Designing a minibinder for a DUF5659 domain

The target is a DUF5659 domain-containing protein from the Microgenomates group.

Target sequence: MENANKINISNNGFASISDLKLSAFLRTINPDSFQGVNRSGNKVHFLFSNTPDLSGLIEGYQFGKQFTFSPLAFSNNIEQAKALVFGDYLPGRN

Starting binder: MRIRAVALFRDPDDDDGRYDLFRLSADEDGDLALTFQRIPASEVDAASEDDALALFLLPDNDDLTDWLRRQLRDLAS

Every structure and binding outcome described here was computed, and none was measured.

1. The first design made the swaps L34Q+F36Y in the binder's third strand, which paired backbone to backbone with target F67 and F69. L34 lay against target F69, P71 and F74, and F36 against Y61 and F69. Predicted affinity was lower than for the starting binder. The binder shifted, and Y36 reached target F25 and F74 too, but Q34 kept only P71 among its side-chain partners. A polar amide probably suited this nonpolar patch poorly.

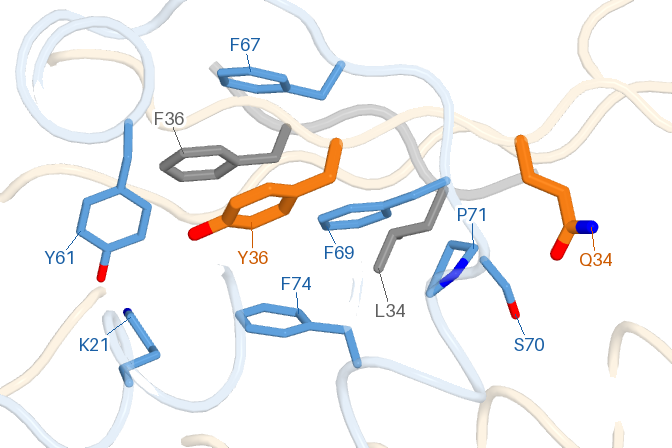
L34Q+F36Y near target Y61, F69, P71 and F74, with old side chains gray, new ones orange and target residues blue. Each close-up shows one of several predicted models, with close polar atoms joined by dashes; the discussion ignores those that don't recur across predictions.

2. In L34F+Q37E+D62S, L34 changed along with Q37, which touched target Q66 and hydrogen-bonded to the G64 backbone, and D62, which formed a salt bridge with target K82. This design ranked far worse than the start. No reliable binding arrangement emerged, so the contacts could not show which swap mattered.

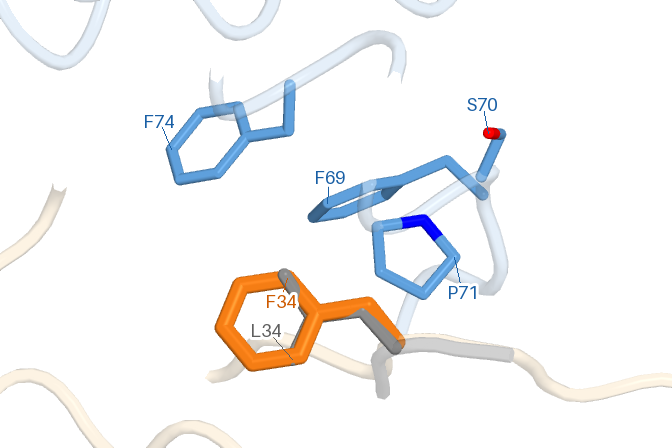
L34F beside target F69, P71 and F74.

3. L34F+R38M+D62L altered the same leucine and aspartate, plus R38, whose positive charge sat near target K21. The combination was predicted to destabilize the complex greatly. F34 retained the leucine's partners, M38 only grazed target Y61 and G64, and L62 had no lasting contact. Binder N61 and L64 also lost target L20 and I78, respectively, so the larger ring may have disturbed the neighboring helix.

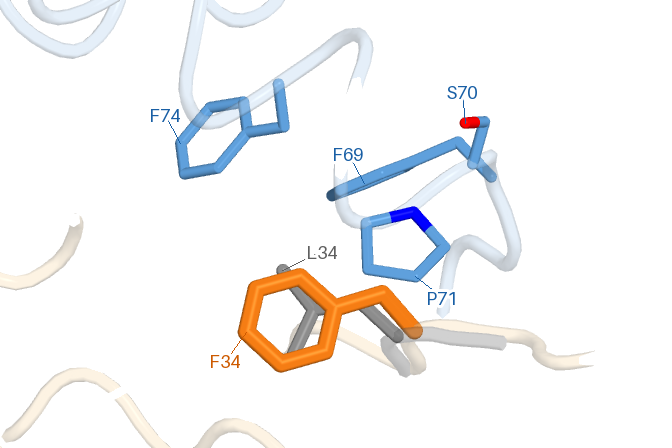
L34F with target F69, S70, P71 and F74.

4. Next came Q37R+T65L+R69K. Q37 lay by target G64 and Q66, while on the binder's second helix T65 touched target I78 and R69 paired with E79. The design ranked higher and became the best design so far. R37 stayed against G64 and Q66 without the hydrogen bond, K69 preserved the salt bridge, and L65 spread across S75, I78 and E79. Fuller nonpolar coverage of the target helix was a plausible cause, although no swap was tested alone.

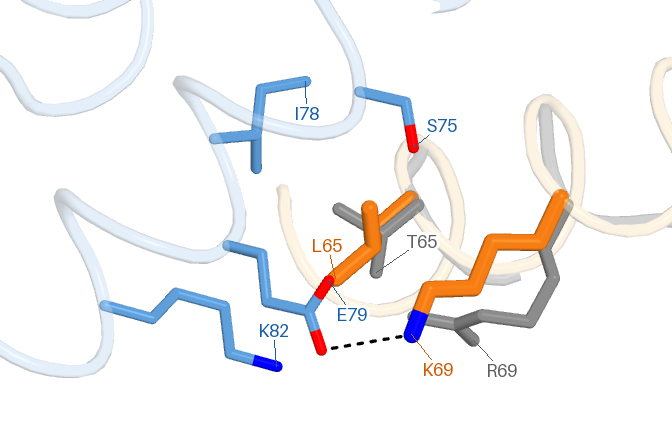
T65L+R69K facing target S75, I78, E79 and K82.

5. L24M+D62L replaced a second-strand leucine resting on target P71 and the aspartate paired with target K82. Predicted affinity was essentially unchanged, and neither swap was kept. M24 still met P71, and L62 leaned on K82. The salt bridge seemed dispensable, perhaps because lysine's long hydrocarbon stem also offers a nonpolar surface.

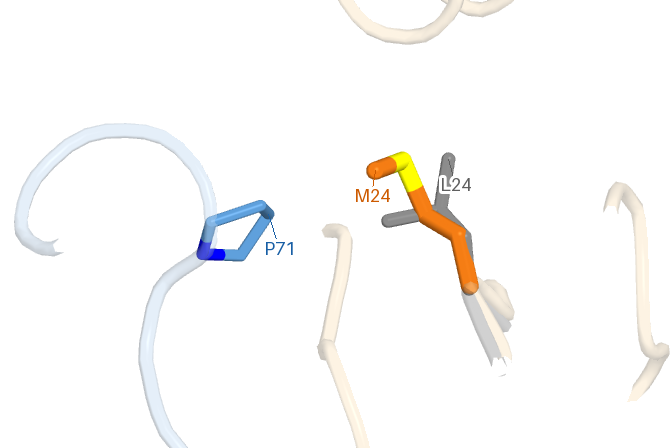
L24M next to target P71.

6. With D16L+L24V+L68F, the design changed a loop residue with no steady target partner, the leucine on target P71, and a helix leucine on target F74 and S75. It was computed to be strongly unfavorable relative to the best design so far. L16 remained unengaged and V24 lost P71. F68 added I78, but binder L64 lost F74. Valine was probably too short, and the ring may have crowded its neighbors.

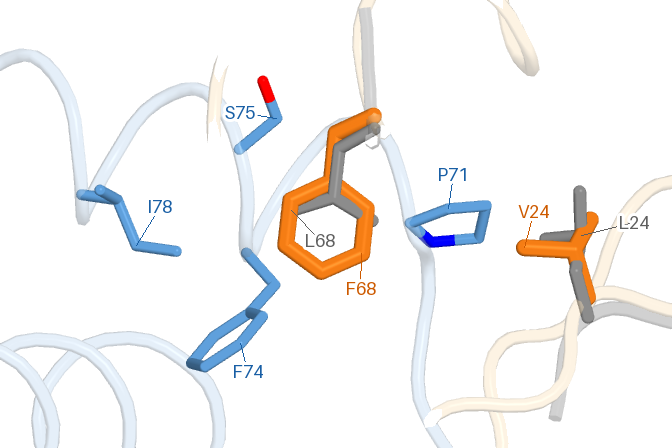
L24V+L68F near target P71, F74, S75 and I78.

7. A33G+L34F+R38K all lay in the binder's third strand. A33 brushed target T68, F69 and P71, L34 covered the F69 patch, and R38 now touched Y61 and Q62. Predicted affinity was much lower. F34 held the same partners and K38 kept Y61, but binder T35 lost its hydrogen bond to target T68. Glycine's flexibility may have weakened the strand, and F34 had again accompanied a large loss.

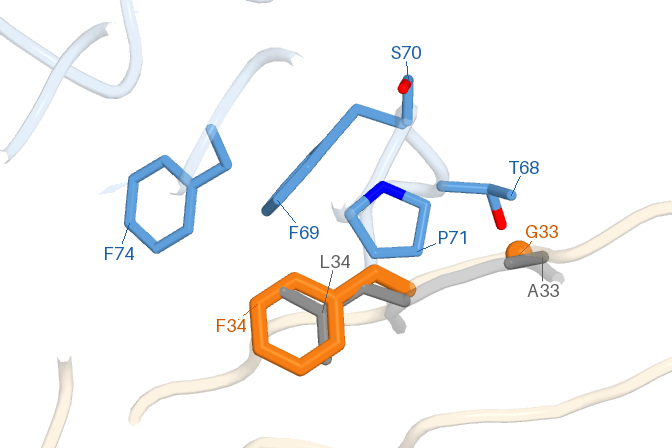
A33G+L34F along target T68, F69, P71 and F74.

8. Before R18L+F22E+R38F, binder R18 hydrogen-bonded to the backbone of target Q62, F22 rested on F74, and R38 lay against Y61 and Q62. The design ranked far lower, and its placement on the target was uncertain. Leucine cannot make arginine's side-chain hydrogen bond, and a glutamate would be costly to bury against F74, but these explanations remained conjecture.

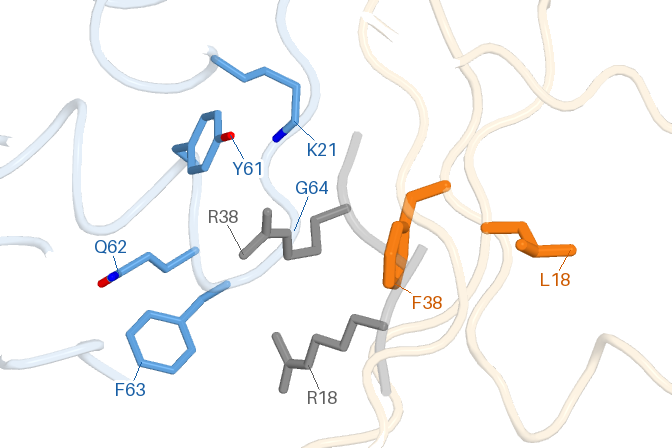
R18L+R38F, laid onto the earlier design's pose, near target K21, Y61 and Q62.

9. A33Y+L68W enlarged the alanine that skimmed target T68 and the leucine on target F74 and S75. The pair was predicted to destabilize the complex severely. Y33 settled on T68, while W68 touched P71 and S75 and hydrogen-bonded to the P71 backbone, but left F74. Tryptophan may have been too bulky for the space leucine filled.

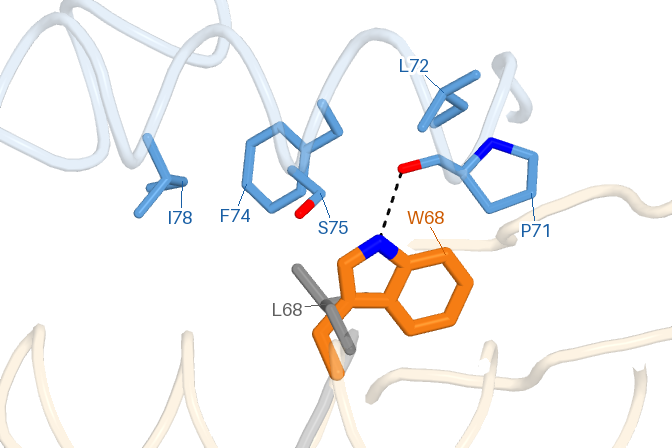
L68W among target P71, L72, F74, S75 and I78.

10. D13K+R38F+L68Q involved a loop aspartate salt-bridged to target K6, the arginine on target Y61 and Q62, and the leucine on F74 and S75. The result ranked much worse. The complex could not be modelled with confidence. Repulsion between K13 and target K6, or a polar glutamine beside F74, could have contributed.

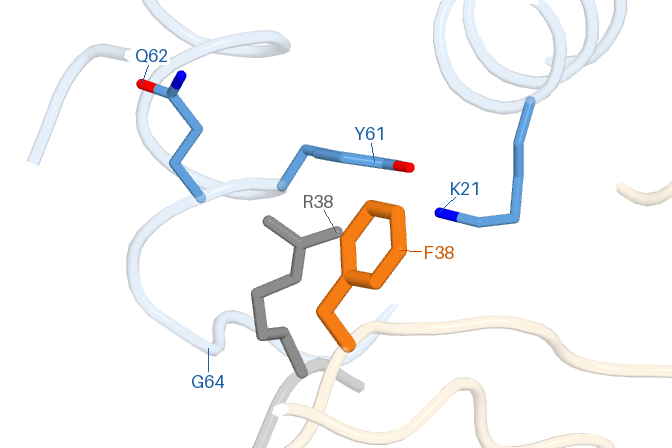
R38F, laid onto the earlier design's pose, beside target K21, Y61, Q62 and G64.

11. In D15P+A33R+D74R, neither binder aspartate had a steady target contact, and A33 only skimmed target T68, F69 and P71. Predicted affinity was higher, and all three swaps entered the best design so far. R33 lay against T68, while P15 and R74 stayed unengaged. The added contact may have helped, as might a stiffer loop or less negative charge on the acidic binder.

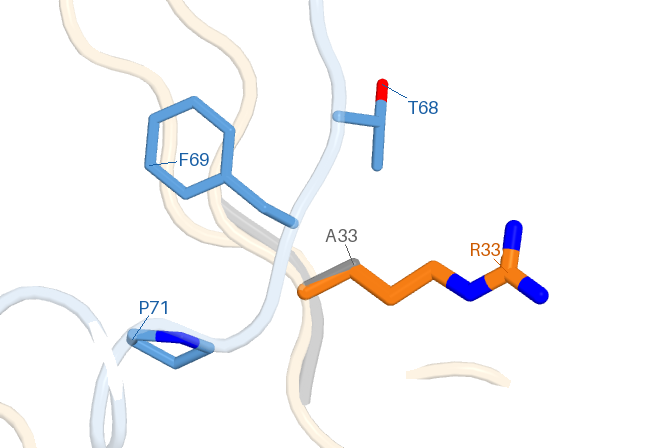
A33R near target T68, F69 and P71.

12. R10L+A26R+E28P changed two loop positions and a second-strand position, none in regular contact with the target. The design ranked about level with the best design so far and was set aside. The new side chains found no partners either, which likely explained the lack of effect.

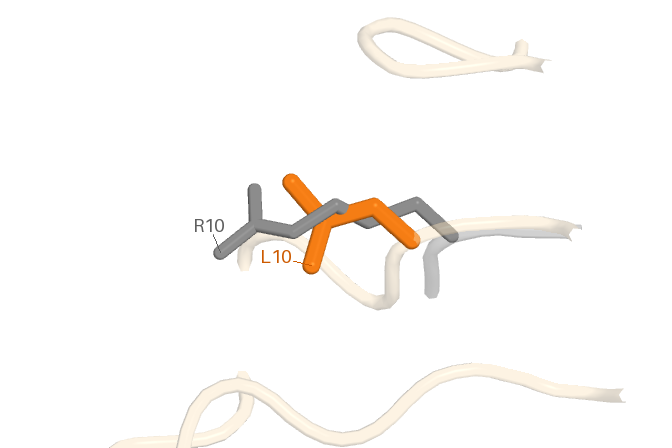
R10L, with no target residue close enough to be drawn.

13. F36T+K69S shrank the phenylalanine that by now touched target F25, Y61, F67 and F69, and the lysine paired with target E79. The change was computed to be roughly neutral and was not retained. T36 kept F25, F69 and the backbone bond to F67, while S69 barely reached S75. Binder D11 gained a salt bridge to target K6, and D20 a hydrogen bond to Y61. These gains may have offset the losses, and threonine's branched shape suits strands.

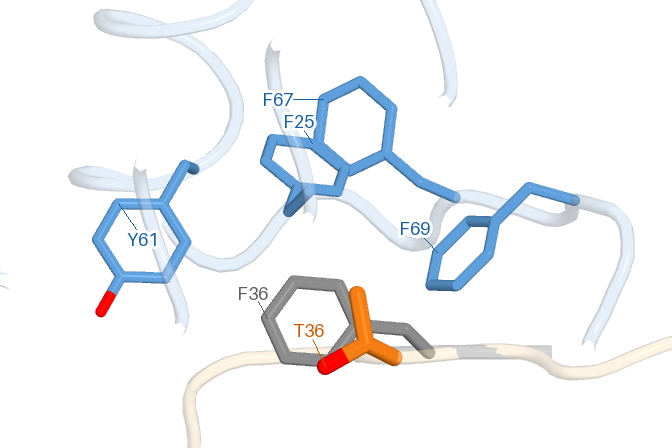
F36T facing target F25, Y61, F67 and F69.

14. D20L+F22W+N61I altered the binder's salt bridge to target K21, its ring on target F74, and its asparagine on target L20. The design ranked lower. L20 of the binder scarcely met K21, W22 stayed on F74, and I61 moved to K21 and I78. Leaving the lysine without its acidic partner was a likely cost.

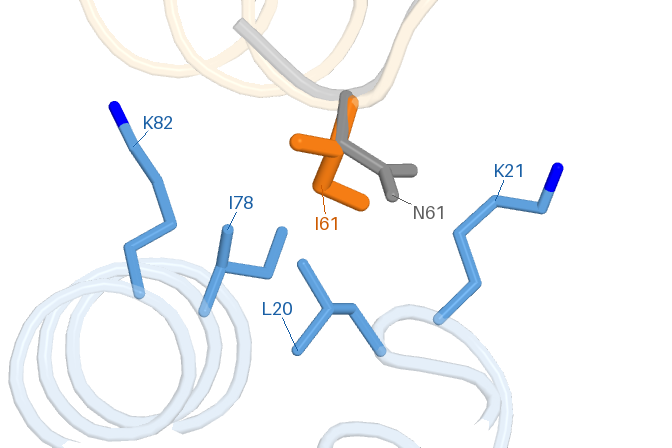
N61I near target L20, K21, I78 and K82.

15. L65Q+L72D made two helix leucines polar. L65 covered target S75, I78 and E79, and binder L72 touched target P71 and L72. The swaps were computed to be unfavorable. Q65 hydrogen-bonded to K82 and the S75 backbone, while D72 lost P71. The new bonds apparently did not repay the loss of nonpolar surface.

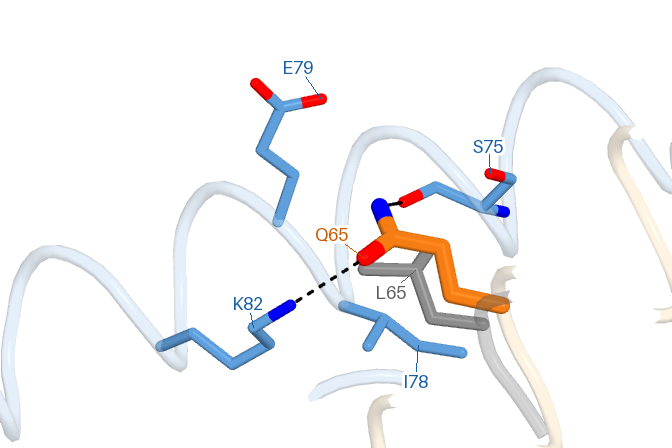
L65Q beside target S75, I78, E79 and K82.

16. F9L+F36I replaced a first-strand ring lying on target K21 and the ring amid target F25, Y61, F67 and F69. The pair was predicted to stabilize the complex, giving a new best design so far. Both new residues kept their predecessors' partners, and the links from binder D11 to target K6 and from D20 to Y61 appeared, as with T36. Isoleucine may have made room for these while preserving more packing than threonine, though L9 could share the credit.

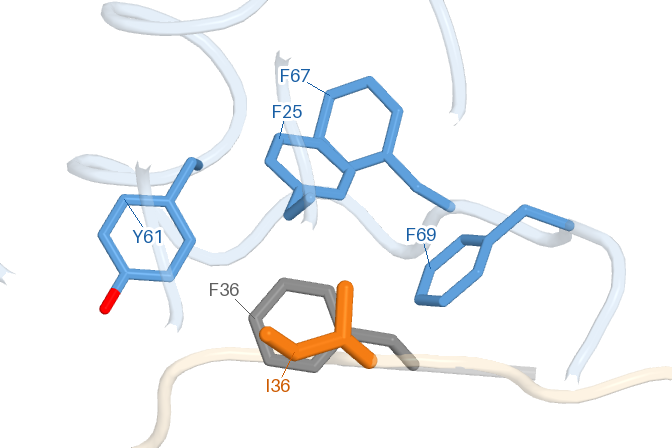
F36I within reach of target F25, Y61, F67 and F69.

17. I36F+A47Y+N61V restored the ring where isoleucine met the target's aromatic cluster, and changed the unengaged A47 and the N61 on target L20. Predicted affinity was lower, so the swaps were dropped. F36 touched the same cluster, Y47 found no partner, and V61 moved to target K21. The D11–K6 and D20–Y61 links vanished, consistent with a smaller residue fitting better at 36, although replacing N61 had also accompanied a loss in design 14.

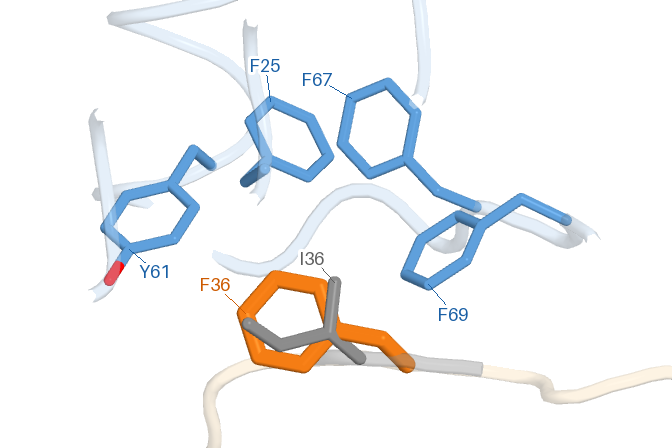
I36F against target F25, Y61, F67 and F69.

Design 16 was the best overall. It carried F9L+D15P+A33R+F36I+Q37R+T65L+R69K+D74R, ranked far higher than the start, and had a confidently predicted interface.

Final binder: MRIRAVALLRDPDDPDGRYDLFRLSADEDGDLRLTIRRIPASEVDAASEDDALALFLLPDNDDLLDWLKRQLRRLAS

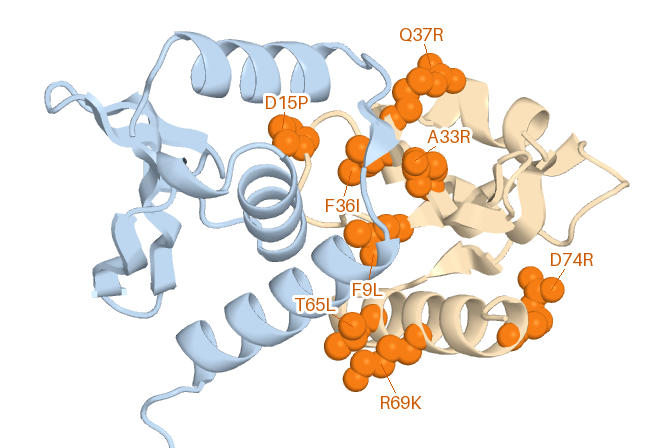
The final complex, with the target pale blue, the binder pale orange and side chains that differ from the start as orange spheres.

For this target, the predictions favor a binder strand paired with target F67 and F69, presenting leucine at 34 to F69, P71 and F74, and isoleucine at 36 to the aromatic cluster. They also favor a nonpolar face over target P71 through I78, built from binder F22, L24, L64, L65, L68 and L72. At the rim, the favored design kept acidic D11 and D20 near target K6 and K21, N61 on L20, and arginines at 18, 33, 37 and 38, whereas the salt bridges to target E79 and K82 seemed optional. Because swaps always came in groups, the warnings are inferences: avoid aromatic rings at binder 34 and 68, polar residues on the nonpolar face, a shorter side chain at 24, and removal of the acid facing target K21.